Client: The target is bacterial hydroxysteroid dehydrogenase-like protein 2.

Target sequence: MAVSTVKEVFEHHIPAKLLAKPDVVTRIAAVYQFNISGPGGGTWGVDCTAPGGKVSEGAPTSPKCTVAATEQDFLNIVNGKLNPQMAFMSGKLKIQGDMGLAMKLQQILV

Starting minibinder: DFESVKRELSEFLAGGLSLEEMLEMLQRFLRFARGSIRRAERVAANGGGDDPFMQYMYRLYKAMEAHLQLKIREVRRRMA

A model of the two together, with the target as the first chain:
């Protein structure tokens, strides 16, 4: 099912992925920050340090990995229209911090 | 998956780049893939080596490295 807005990704799509994959949440055990540019963009935190994970709007405290993308590129990744490895290599996903955590992002985005 | 990477890479390179621009971009991608391989190796050395997803990612980036090396040789051949 295609997701049409960035807000819907953080309010529904990612929380559902975190609930479905408790082992992934445990293996990540860190906080991501997402900075999405564009009209529907914003800043969100994805906190995998507690069971079940937590997604919140706004910049979290002490993220280990910060991810930046445009609204459209981000939606294309989530909807399977843009391969995440190609996005990383081409600079459409910009990463600051722990790149090992960046590699694990596919498990909670796709 | 690796097949979608190959397809999207081909589309990216077909975007009107000169042979010199193709070589430069392929070399950038190769450096990125090699960096990702080293990161996965560090994770394995620090006790994360039994994570099936990280093993998959390691194999994916190794395949990408080999593919990128082949593409670089092809572009260099066309430039000669």
């Amino acid at each position: 099912m295609a997701v049409s807005t960035v807000k819907e990704v953080f309010e529904h799509h990612i929380p559902a992925k975190l609930l479905a994959k408790p082992d992934v949440v445990t293996r990540i055990a860190a906080v991501y920050q997402f900075n999405i540019s564009g009209p529907g963009g914003g800043t969100w935190g994805v906190d995998c340090t507690a069971p079940g994970g937590k997604v919140s709007e706004g910049a979290p405290t002490s993220p280990k990995c910060t991810v930046a993308a445009t609204e459209q590129d981000f939606l294309n990744i989530v909807n399977g229209k843009l391969n995440p490895q190609m996005a990383f290599m081409s600079g459409k996903l910009k990463i600051q911090g722990d790149m090992g955590l960046a590699m694990k992002l596919q498990q909670i985005l796709v | 998956d690796f097949e979608s990477v190959k397809r999207e890479l081909s589309e990216f390179l077909a975007g009107g780049l000169s042979l010199e621009e193709m070589l430069e971009m392929l070399q950038r991608f190769l450096r990125f893939a090699r960096g990702s391989i080293r990161r996965a190796e560090r994770v394995a050395a620090n006790g994360g080596g039994d994570d099936p997803f990280m093993q998959y990612m390691y194999r994916l980036y190794k395949a990408m490295e080999a593919h990128l090396q082949l593409k670089i040789r092809e572009v260099r051949r066309r430039m000669a």

Consultant: Every structure and outcome here is a computed prediction rather than a measurement.

Client: Consider V to Y at position 5, E to H at position 8 and D to Q at position 50. The binder's V5 touches target M86, E8 meets L82, N83 and M86, and D50 grazes R27. Do these mutations raise, lower, or preserve binding?

Consultant: They lower predicted binding sharply, leaving no reliable pose. Bulky rings may fit poorly near target M86, but the three effects cannot be separated.

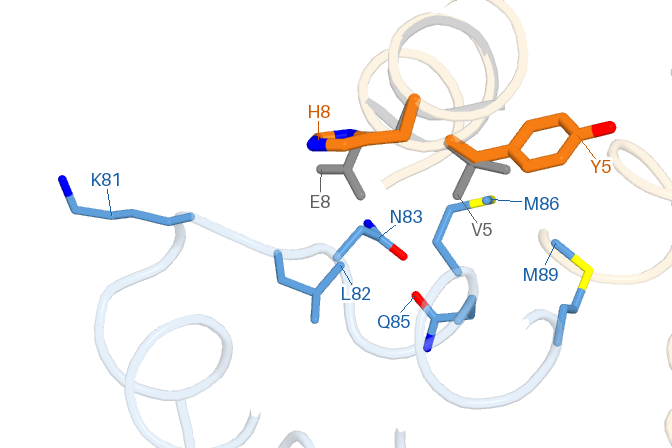
Mutations at binder positions 5 (V to Y) and 8 (E to H), with old side chains gray, new ones orange and target residues, including N83 and M86, blue. Each close-up shows one of several predicted models, with close polar atoms joined by dashes; a bond that most other predictions lack is treated as absent in the text.

Client: Evaluate S to N at position 4, E to Y at position 8 and F to I at position 32. Binder S4 and E8 hydrogen-bond to target N83, while F32 rests against F88, M89 and M99.

Consultant: Predicted affinity decreases greatly, and the binder's placement becomes uncertain. Disturbing hydrogen bonds and a hydrophobic contact together may be too costly.

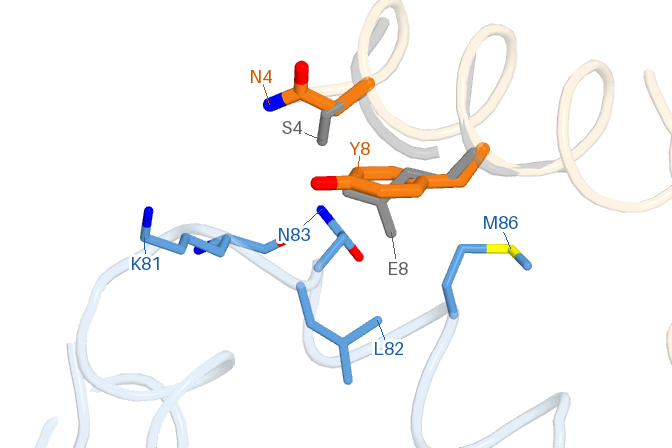
S to N at position 4 and E to Y at position 8, near target N83.

Client: In the binder's third helix, Y61 contacts target Q85 and M103. Is Y to W at position 61 an improvement?

Consultant: No, a large predicted regression, without a dependable pose. The bigger ring may lack room among its present neighbours.

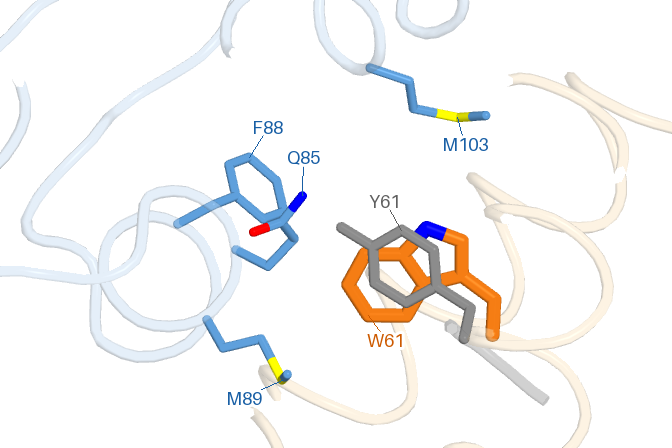
Y to W at position 61, with target Q85, F88, M89 and M103.

Client: Identify the impact of E to P at position 8, F to L at position 29 and D to M at position 50. Binder E8 bonds to target N83, F29 covers M89 and S90, and D50 brushes R27.

Consultant: Modelled binding strength decreases steeply, and no clear pose emerges. Proline probably disrupts the first helix, though the other mutations may contribute.

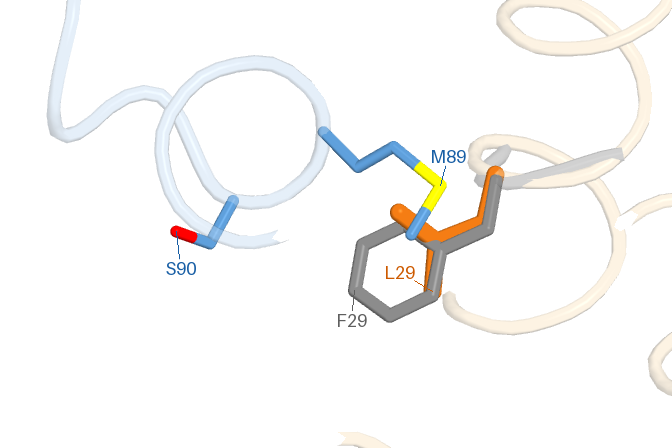
F to L at position 29, beside target M89 and S90.

Client: Can you tell me whether combining E to Q at position 8, F to I at position 32 and Y to W at position 61 damages the interface? The original residues reach target N83, F88 and Q85 respectively, among others.

Consultant: Yes, binding is expected to suffer badly. There is no trustworthy pose to inspect, but W61 is already harmful alone in this parent sequence, so Q8 need not be responsible.

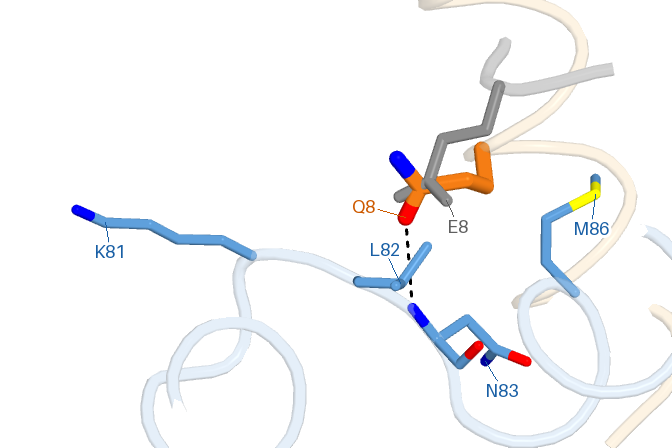
E to Q at position 8, near target L82, N83 and M86.

Client: Binder F53 lies against target K104 and Q107. True or false: T in its place, F to T at position 53, makes a weaker binder.

Consultant: True, it is predicted to be weaker, with an unsettled pose. Threonine is probably too small to cover those long target side chains as a ring does.

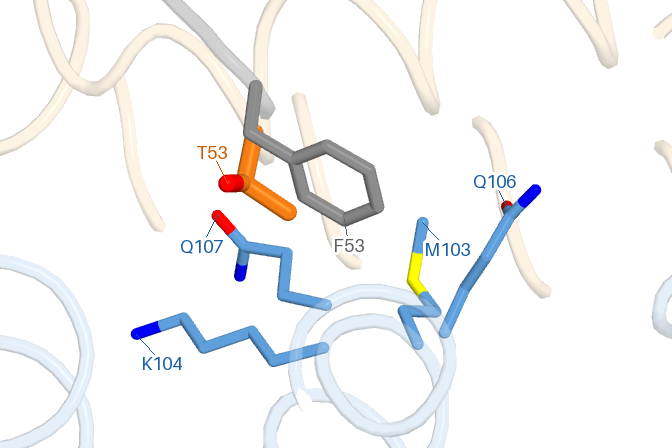
F to T at position 53, near target K104 and Q107.

Client: Consider F to I at position 32 alone, where the ring meets target F88, M89 and M99. Does it raise, lower, or preserve binding?

Consultant: It lowers computed binding greatly, with no reliable placement. In this setting, isoleucine may fill the hydrophobic patch poorly. The starting design remains the parent sequence.

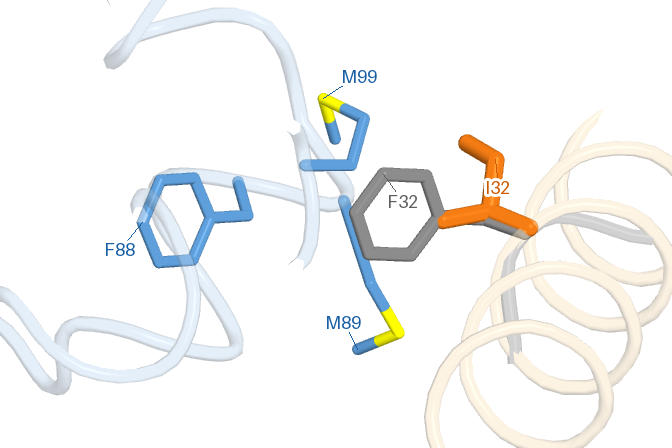
F to I at position 32, with target F88, M89 and M99.

Client: Evaluate E to R at position 24, F to I at position 32 and M to I at position 64. Binder E24 has no lasting target contact, F32 meets that same patch, and M64 touches target Q85 and M89.

Consultant: Predicted affinity increases greatly, and this variant becomes the parent sequence. I32 keeps target F88 and M89, I64 keeps Q85 and M89, and R24 has no stable partner on the target. Since I32 alone is harmful, one or both companions must matter. Perhaps the two isoleucines fit well together around M89, but the contacts do not explain the gain.

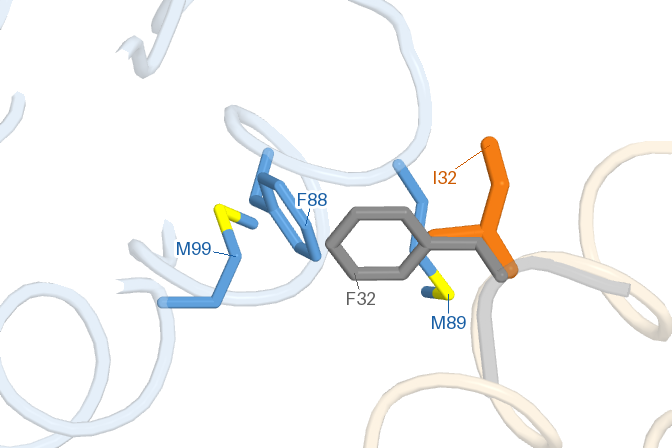
F to I at position 32, beside target F88, M89 and M99.

Client: Binder F29 sits against target M89 and S90. Does F to S at position 29 represent an improvement?

Consultant: No, a severe predicted regression, lacking a credible pose. Small, polar serine probably leaves target M89 without enough hydrophobic cover.

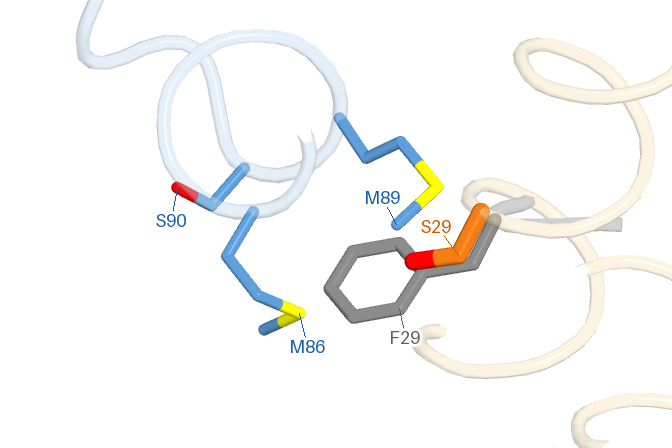
F to S at position 29, near target M89 and S90.

Client: Identify the impact of E to L at position 8. The glutamate touches target L82 and N83 and hydrogen-bonds to the N83 backbone.

Consultant: Computed binding strength decreases sharply, and the pose becomes uncertain. Leucine's side chain cannot make that hydrogen bond, which suggests the bond helps anchor the first helix.

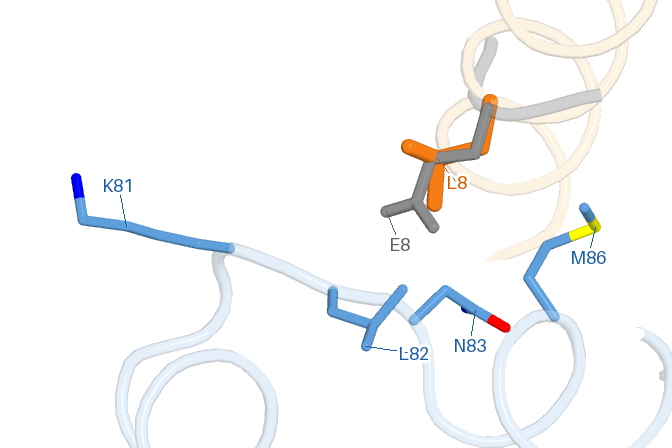
E to L at position 8, beside target L82 and N83.

Client: Would E to S at position 8, R to M at position 39 and Y to D at position 61 damage the interface? Binder E8 holds target N83, R39 leans on M99 and M103, and Y61 meets Q85.

Consultant: Yes, predicted binding suffers heavily, with no dependable placement. Serine may fall short of target N83, and aspartate puts charge where a ring was, but neither effect is isolated.

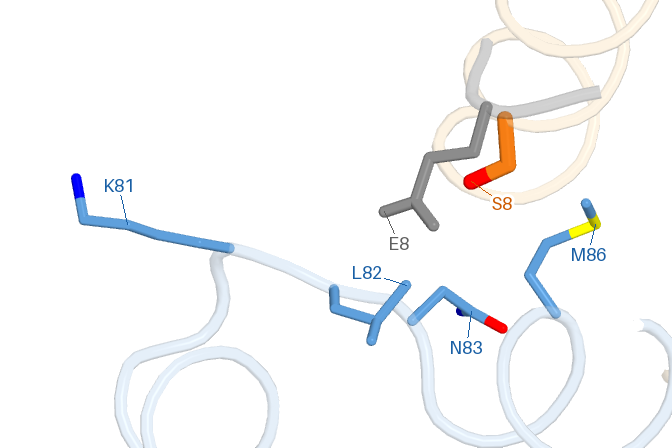
E to S at position 8, near target L82 and N83.

Client: True or false: R to A at position 39, replacing the arginine against target M99 and M103, weakens binding.

Consultant: False, it is modelled as a stronger binder and becomes the parent sequence. A39 still touches target M99. A small nonpolar group may suit these methionines better than a long, charged one.

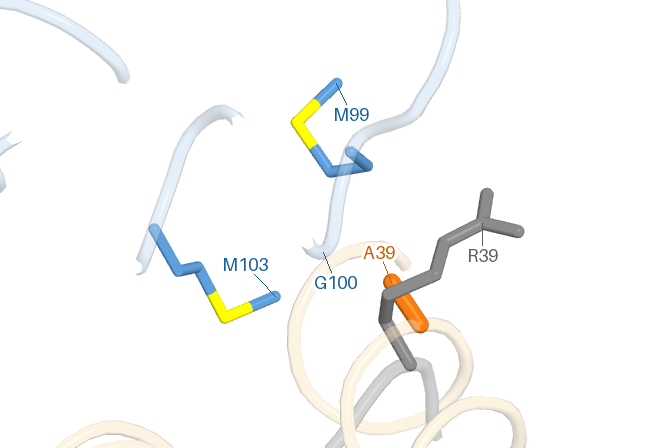
R to A at position 39, with target M99, G100 and M103.

Client: Consider S to H at position 4, D to Y at position 51 and F to L at position 53. Binder S4 bonds to target N83, D51 touches R27, and F53 spans K104, Q106 and Q107. Does binding rise, fall, or hold?

Consultant: It is predicted to fall a long way, and no convincing pose remains. Losing a hydrogen bond, a negative charge near target R27 or an aromatic surface could each contribute.

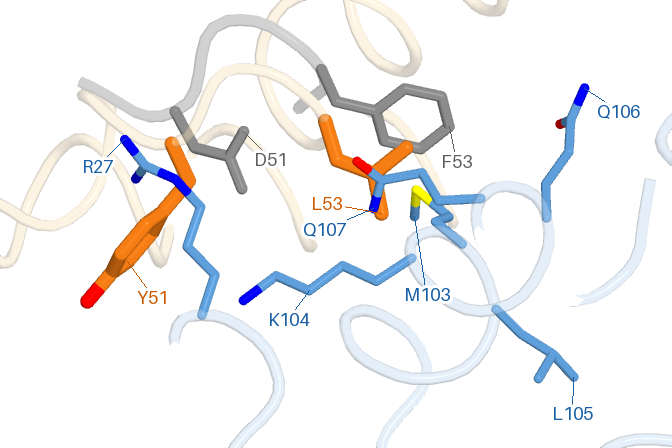
D to Y at position 51 and F to L at position 53, near target R27, K104 and Q107.

Client: Evaluate Y to W at position 61 in the current parent sequence, where the tyrosine contacts only target Q85.

Consultant: Predicted affinity increases, and the mutation is carried forward. W61 reaches target Q85, F88 and M89, while binder F12 gains contact with S90. The same mutation hurts the starting design, so the intervening changes, perhaps at positions 32, 39 or 64, may make room for the larger ring.

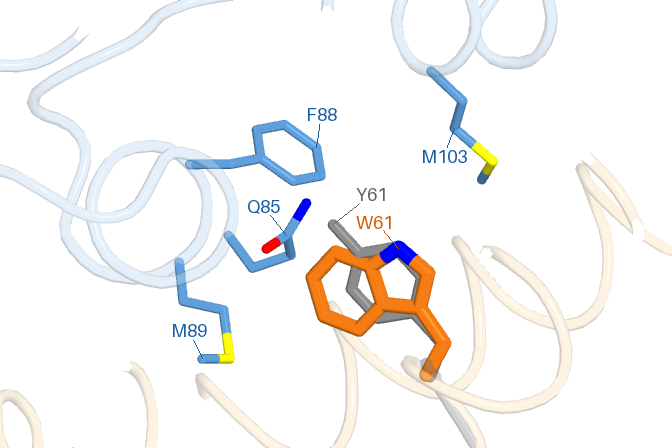
Y to W at position 61, beside target Q85, F88 and M89.

Client: Binder A45 makes no consistent target contact. Is A to E at position 45 an improvement?

Consultant: No; modelled binding is neither better nor worse, so the parent sequence stays. E45 also stays clear of the target, which probably explains the tolerance. Binder L9 loses its contact with target M86, for no evident reason.

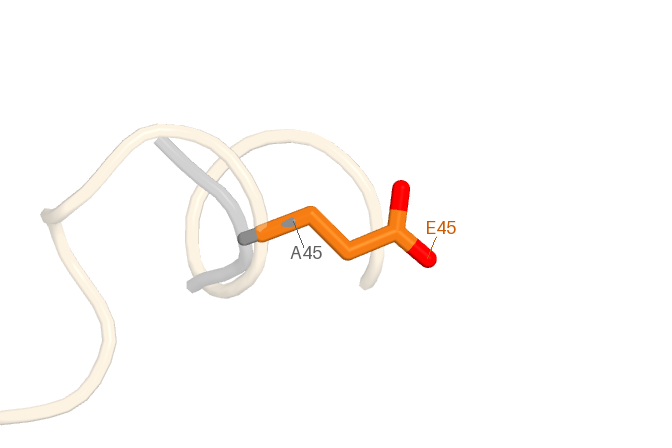
A to E at position 45, with no target residue close enough to draw.

Client: Identify the impact of S to M at position 36, where serine only skims target F88 and M103.

Consultant: Predicted binding strength is essentially unaffected, and serine is retained. M36 lies against target F88, M99 and M103, but the cost of immobilizing a flexible side chain may offset the extra contact.

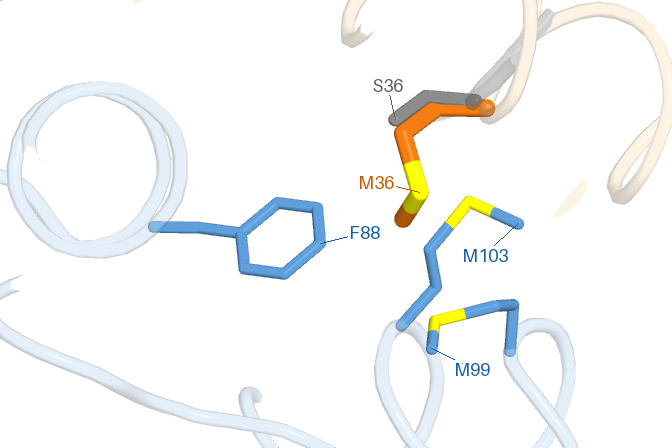
S to M at position 36, with target F88, M99 and M103.

Client: Binder L9 rests on target M86. Can you tell me whether L to W at position 9 damages the interface?

Consultant: Yes, binding is expected to suffer. W9 still touches target M86, but binder E8 loses M86 and F12 loses S90. The bulky ring may nudge the first helix away.

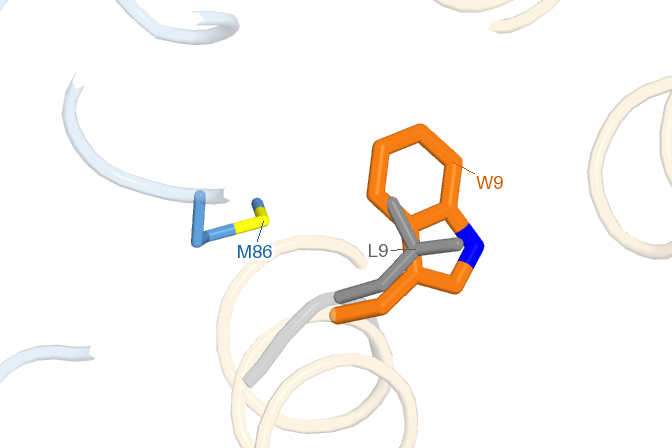
L to W at position 9, beside target M86.

Client: Which design is best overall, and what does this target want from a binder?

Consultant: The best carries R24, I32, A39, W61 and I64, and is predicted to bind far better than the start, with a confidently modelled interface.

Its sequence: DFESVKRELSEFLAGGLSLEEMLRMLQRFLRIARGSIRAAERVAANGGGDDPFMQYMYRLWKAIEAHLQLKIREVRRRMA

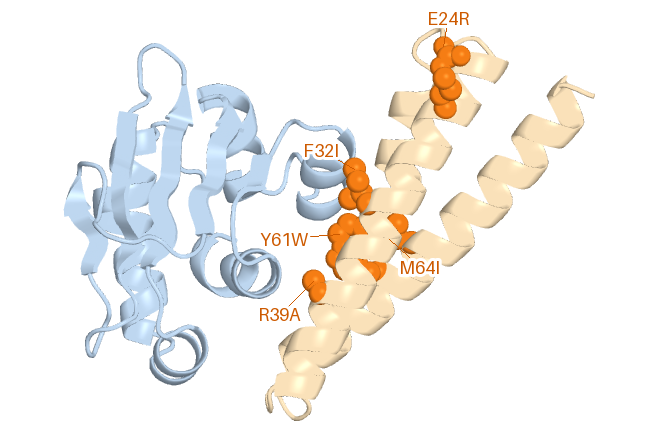
The final complex, with the target pale blue, the binder pale orange and side chains that differ from the start as orange spheres.

Consultant: The predictions favor hydrophobic cover around target Q85, F88 and M89: aromatic rings at binder positions 29 and 61, with isoleucines at 32 and 64. Context matters, since I32 and W61 each harm the starting design alone. On one side, they favor E8 bonding to the target's N83 backbone, with S4 alongside and the aliphatic V5 and L9 against target M86. On the other, they favor a small A39 by target M99 and an aromatic F53 across K104, Q106 and Q107. Binder M54 and M57 cover target M103, and D50 forms a salt bridge with R27, though no variant isolates their contributions.

They disfavor giving up the hydrogen bond at position 8, placing small polar residues at 29 or 53, and crowding position 9 with tryptophan. Extra contact alone, as at position 36, brings no predicted gain.